Minibinder design against CbpM

The target was the putative chaperone-modulator protein CbpM from Legionella geestiana.

Target sequence: MKDEQNTLTGEQYFSLTLTEVCGSFGVTNSVILEMVEEGIVNAGTGQASEWVFDAIAITRIRTALHLHRDLGVNWAGAALALELLEELRIMRRQMSNPG

Starting design: SKKRKFLQFLAELRREFRNILRMLRRLFLRELEEEGDEKEEEKEEELEELLEQIEKNFEQKIEKLAKAFGGGFDEDEEEEKERRSRRRRHH

Here is the predicted structure of the unmutated complex.
């Protein structure tokens, strides 16, 4: 059984470096740097060579790329769309546990 | 095509938001009834104010997101002008 690179059972235990993210998504470093600048993902402190991206960050990058490439949204708009999607997710969670 | 997909995305966001807001209102109102009614009316008013604020914030962000598409409405304006020209000839 062949595993999918980004669809493995890797949940919050999986991290990628900047180079691995770029290779996985077929993008340049400058695209990821712009996403960090716009607040789409947090890269932490230090040099870009030391950045790691967990499963949550990878999901946000994937969604931002979809918004940008397929829906024509600029990176600032992608950041806003991600904010809206997160608000919906929080509201759903409150429906399950309103206290 | 991208514009259509984007507008569809906005419509889905609004639809999902409205559904969630409606369900949250029902859930909270049921919870208030179970807790007793000494201050139920005051808590219901607070709930409605909270939901209204959430709705205003969401709609403001949706409007900002629509503008972030970068003036995609120019194509729609051209189509509307073209339709007006056709309607004039139709009488």

All structures and binding effects described here were computed, and none was tested experimentally.

In trial 1, A68S and G70E together gave a predicted gain. Binder A68, at the end of helix 2, had only grazed target N74 and G77, and G70 in the following loop had no steady contact. S68 formed a backbone hydrogen bond with target N74, while E70 formed one with G72 and packed against N74. Because these bonds joined backbones, the pair may have settled the loop against the target. Binder L27 lost contact with target M95, but both substitutions entered the working design.

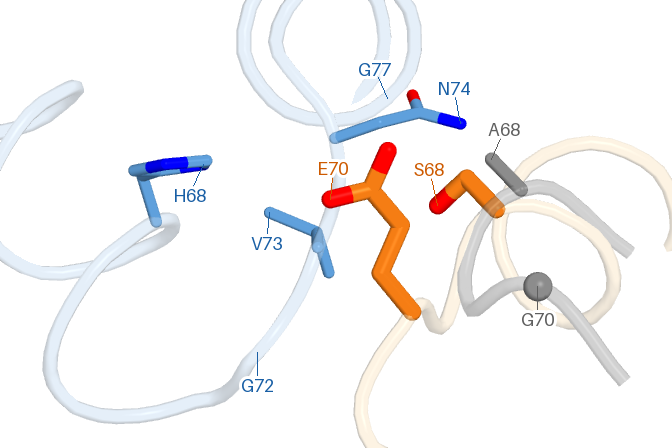
A68S and G70E near target G72, N74 and G77, with old side chains in gray, new ones in orange and target residues in blue. Each close-up shows one of several predicted models, with close polar atoms joined by dashes; the text follows the consensus of the predictions, so the two can differ.

Trial 2 made K2Q, and predicted binding was stronger. Near the start of binder helix 1, lysine had hydrogen-bonded to the backbone of target R69 and packed against D70. Glutamine kept both interactions and also touched L71 and G72, suggesting that a shorter, neutral side chain fitted this helix end more closely. It was carried forward.

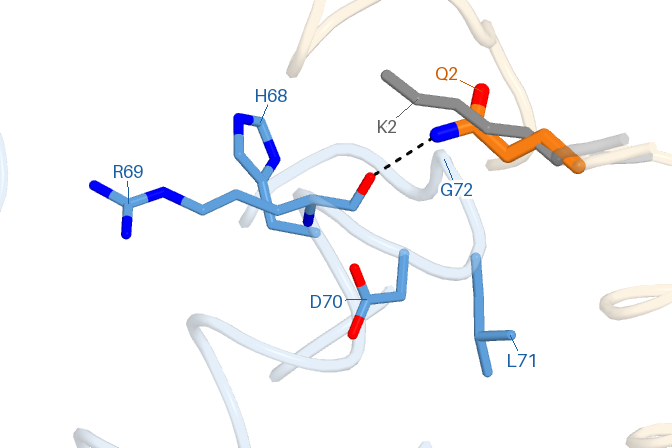
K2Q beside target R69, D70, L71 and G72.

With L65V in trial 3, predicted affinity fell. Leucine on binder helix 2 had covered target G77, L80 and A81, whereas valine reached only L80 and A81. Glycine and alanine leave a shallow hollow on a helix, which valine was probably too short to fill. L65 stayed.

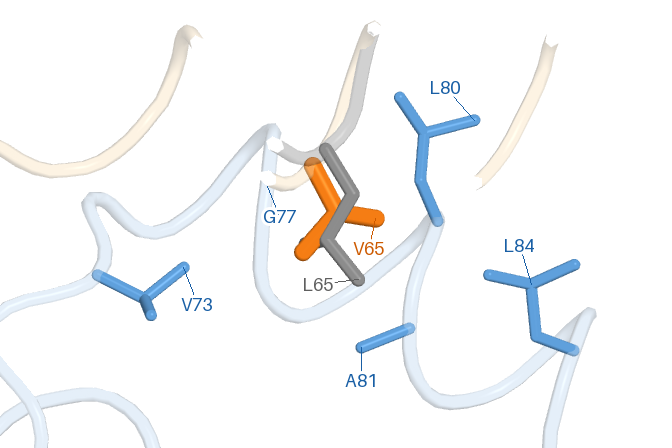
L65V facing target G77, L80 and A81.

Trial 4 tested F9L and produced a large predicted loss. F9 on binder helix 1 had spanned target L67, L71, A81 and L85, and the variant could not be docked with confidence. Leucine is also hydrophobic, so the broad aromatic ring seemed to matter for bridging these residues. F9 was retained.

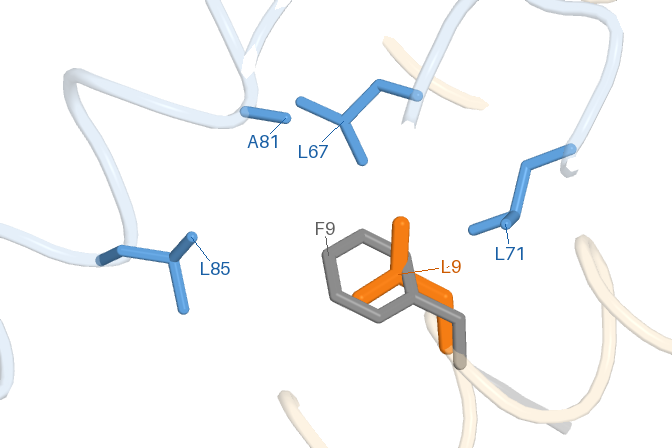
F9L among target L67, L71, A81 and L85.

Trial 5 combined F17H, E31Q, F58V and K64Y, leaving predicted binding about unchanged. In the binder, H17 kept target L88 but lost M91, and V58 only brushed L84 and E87 where phenylalanine had packed against L84 and L88. Y64 lay on target L80 as lysine had, and Q31 made a faint new contact with P98. Binder L13, E16 and L24 picked up target L84, L88 and M91, respectively, while L65 lost L80. These shifts may have offset one another, and none of the substitutions was kept.

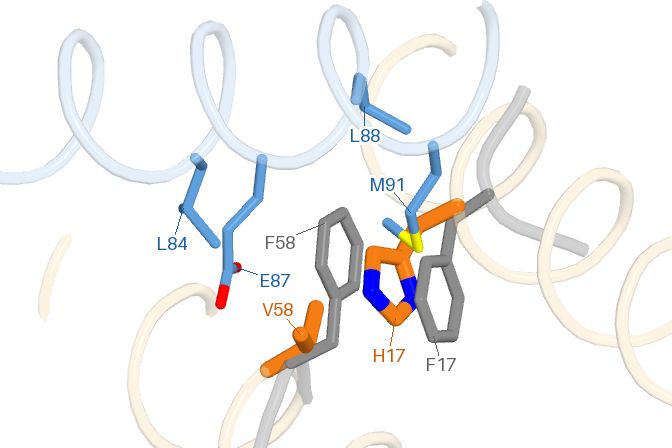
F17H and F58V opposite target L84, E87, L88 and M91.

In trial 6, F6M, L13F, G71S and E77P made a much poorer predicted binder, with no reliable bound model. Binder F6 had packed against target L71 and V73, L13 against L85, and loop residue G71 had shared a backbone hydrogen bond with target G72. E77 had no steady contact, but proline could have disturbed binder helix 3. The causes could not be separated, and the set was dropped.

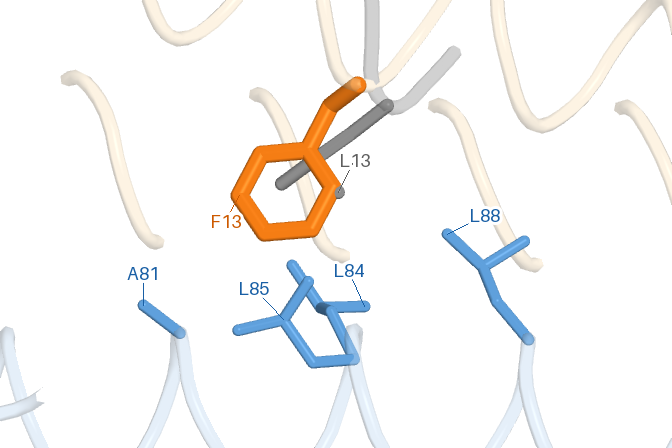
L13F near target A81, L84, L85 and L88.

Trial 7 introduced L13E, F17S, E31D and L65Q, and predicted affinity fell sharply. Binder L13 had covered target L85, F17 had covered L88 and M91, and L65 had covered G77, L80 and A81; E31 had no lasting contact. No dependable pose remained, plausibly because polar groups are costly to bury against such a nonpolar face. The working design stood.

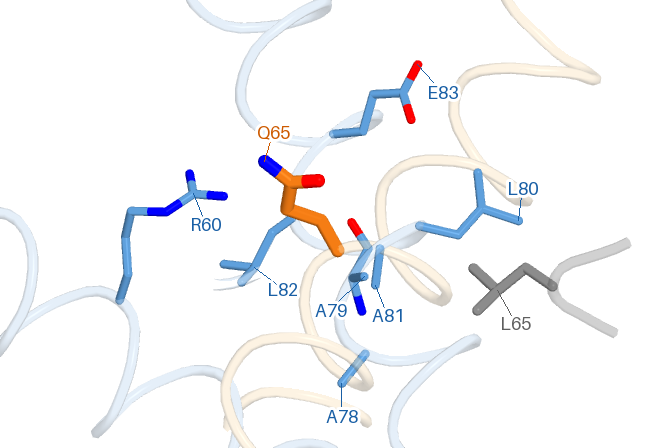
L65Q near target L80 and A81, with the variant laid onto the earlier design's pose.

For trial 8, K64V with F69L was computed to be strongly unfavorable, and the binder's placement became uncertain. Binder K64 had rested on target L80, and loop residue F69 on L71 and G72. Both replacements were smaller and may have fallen short of those partners. Neither was adopted.

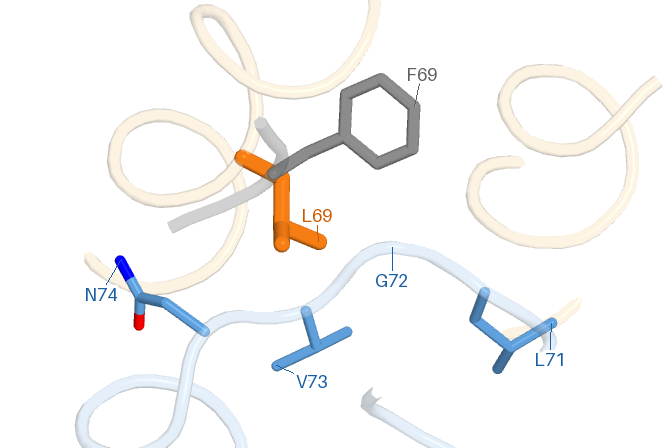
F69L beside target L71, G72, V73 and N74.

Trial 9 made F69M alone, and predicted binding was weaker. Methionine packed against target V73 instead of L71 and G72, and binder S68 and E70 lost their backbone hydrogen bonds to the target. Binder K61 also traded packing on target L80 for E87, and L13 gained L84. The rigid ring had probably helped hold the binder loop in register, so F69 remained.

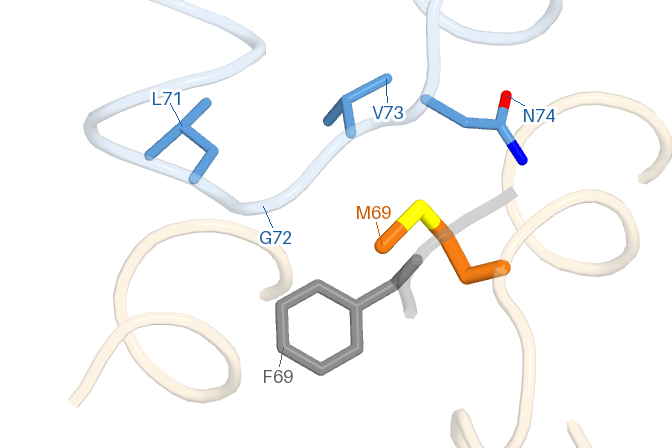
F69M beside target L71, G72 and V73.

In trial 10, Q2W led to a large predicted loss. Glutamine had bonded to the backbone of target R69 while fitting against D70, L71 and G72; tryptophan yielded no trustworthy complex. Its bulky ring likely could not take the place of a slender polar chain such as glutamine or lysine. Q2 was kept.

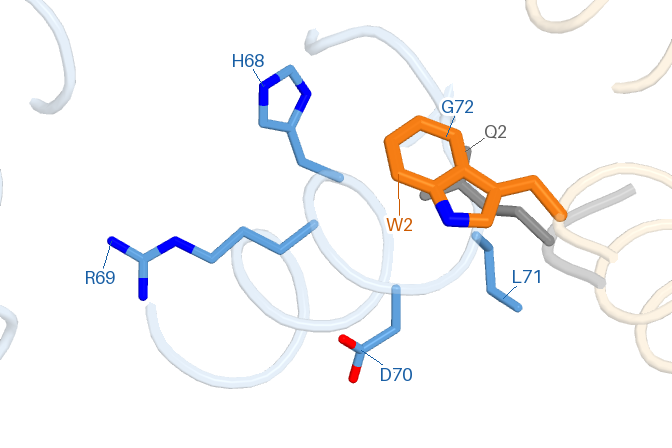
Q2W next to target R69, D70, L71 and G72.

Trial 11 paired E16L with L65I, and predicted binding was far weaker, with no convincing pose. The first removed the charge behind the binder's salt bridge to target R92. The second put a side chain branched near the backbone, like valine, over target G77, L80 and A81. Either could have contributed, and both were discarded.

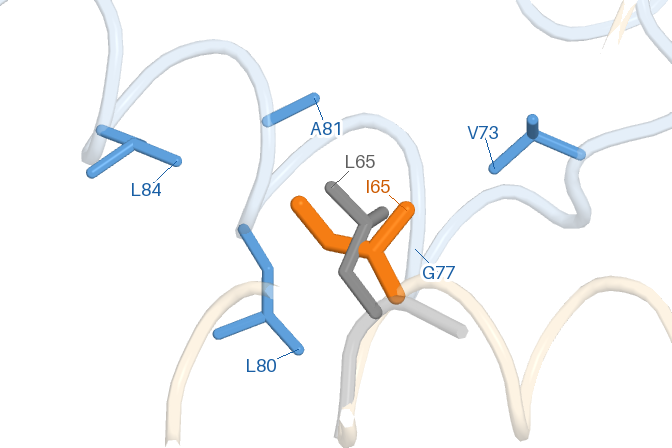
L65I opposite target G77, L80 and A81.

Trial 12 brought together F9L, F69V, F73S and E77D, a combination computed to be highly unfavorable. It stripped the binder of the rings at F9, F69 and F73, the last of which had packed against target H68, G72, V73 and N74 from helix 3. E77 had no steady partner. No binding mode was well supported, but F9L had done as much alone, so little could be learned about the others. All were set aside.

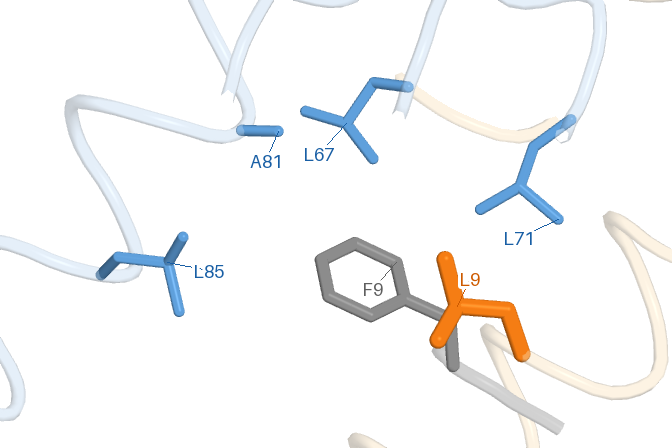
F9L with target L67, L71, A81 and L85.

With L13W and F17Y in trial 13, predicted affinity fell steeply and the complex could not be modeled confidently. Binder L13 had sat against target L85, and F17 against L88 and M91. Tryptophan may have crowded the helices, or the tyrosine hydroxyl may have been buried without a partner. Neither was taken forward.

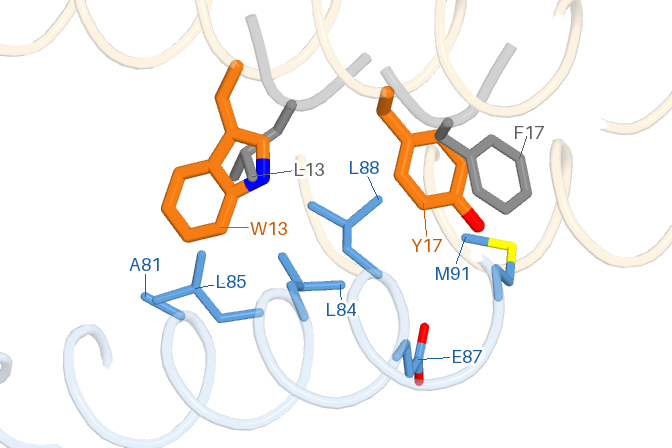
L13W and F17Y along target L84, L85, L88 and M91.

In trial 14, I20L, L24A, L50E and Q53K made a better predicted binder. On binder helix 1, L20 kept target L88, M91 and R92 but gave up M95, which A24 still touched as leucine had. Binder E16 gained packing against target L88. Positions 50 and 53 on helix 2 had no steady target contact before or after. The contacts did not clearly explain the gain, though leucine, alanine and a possible E50–K53 ion pair could have stabilized the binder's helices. All four joined the working design.

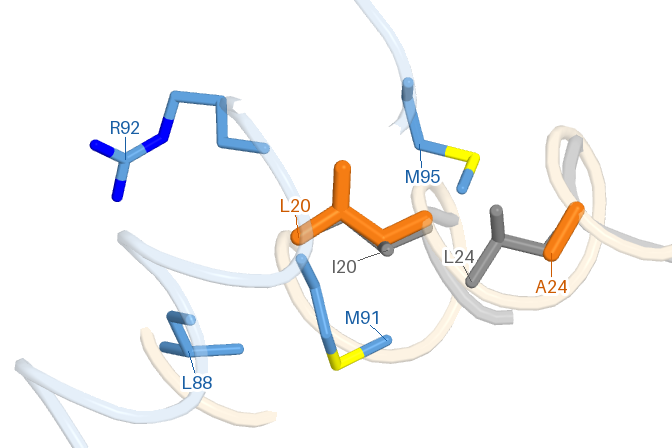
I20L and L24A facing target L88, M91, R92 and M95.

Trial 15 applied L13I, E16D, A24V and S68I, for a large predicted loss and no credible pose. Binder L13 had only skimmed target L84, L85 and L88, while A24 had touched M95 and S68 had made its backbone bond with N74. Their replacements all branch near the backbone, which can strain a helix. Aspartate may also have been too short to keep E16's salt bridge with target R92. The working design was unchanged.

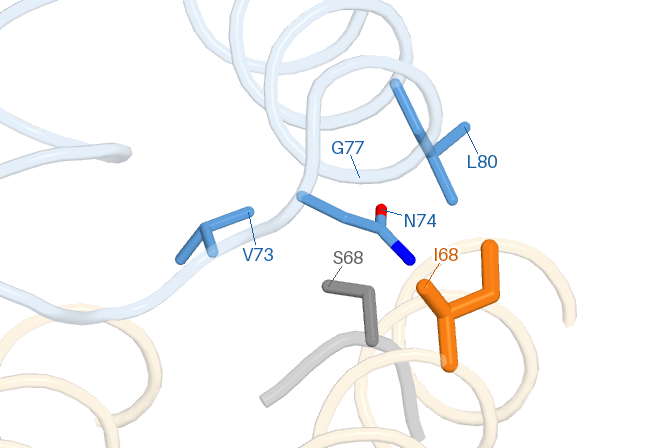
S68I near target V73, N74, G77 and L80.

In trial 16, L13M with L20F was computed to be unfavorable. M13 packed more fully against target L84 and L88, but F20 touched M91 and M95 where leucine had held L88, M91 and R92. Binder F17 lost target L88, and A24 lost M95. The larger ring may have displaced its neighbors, although it was not tested alone. The pair was not kept.

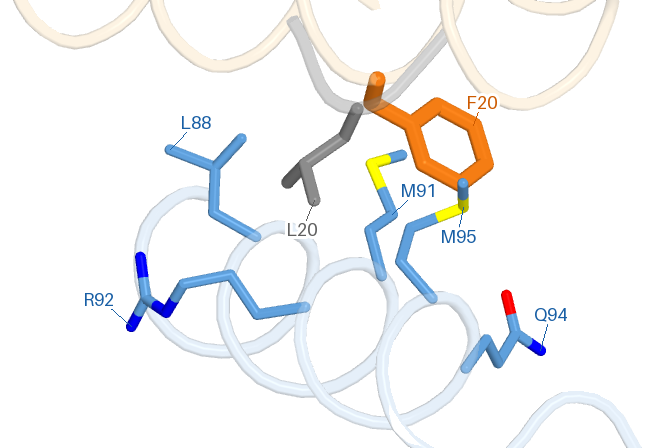
L20F opposite target L88, M91, R92 and M95.

The best design overall came from trial 14 and carried K2Q, I20L, L24A, L50E, Q53K, A68S and G70E. Its predicted binding was far stronger than the starting design's, and its interface was modeled with confidence.

Final design: SQKRKFLQFLAELRREFRNLLRMARRLFLRELEEEGDEKEEEKEEELEEELEKIEKNFEQKIEKLAKSFEGGFDEDEEEEKERRSRRRRHH

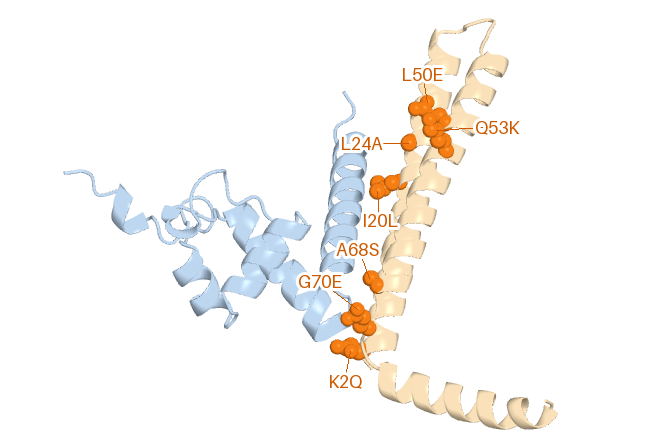
The final complex, with the target in pale blue, the binder in pale orange and side chains that differ from the start as orange spheres.

The predictions favored a binder that covered the target's hydrophobic face from L67 and L71 through A81, L85 and L88 to M95. The clearest preferences were phenylalanine at binder position 9, phenylalanine at 69 against target L71 and G72, and leucine at 65 over G77, L80 and A81. Binder F6, F17, L20 and F58 supplied further nonpolar packing, although a variant with smaller residues at 17 and 58 broke even, and alanine sufficed at 24.

Around that core, the favored design placed glutamine at binder position 2 against the backbone of target R69, and used S68, E70 and G71 for backbone bonds to target N74 and G72. It also retained salt bridges from binder E16 to target R92 and from binder K61 to target E83 and E87. The predictions argued against leucine at binder position 9, valine at 65, methionine at 69 and tryptophan at 2. Less certainly, since these changes came in groups, they discouraged making the hydrophobic core broadly polar, adding bulky rings at 13 or 20, and altering E16.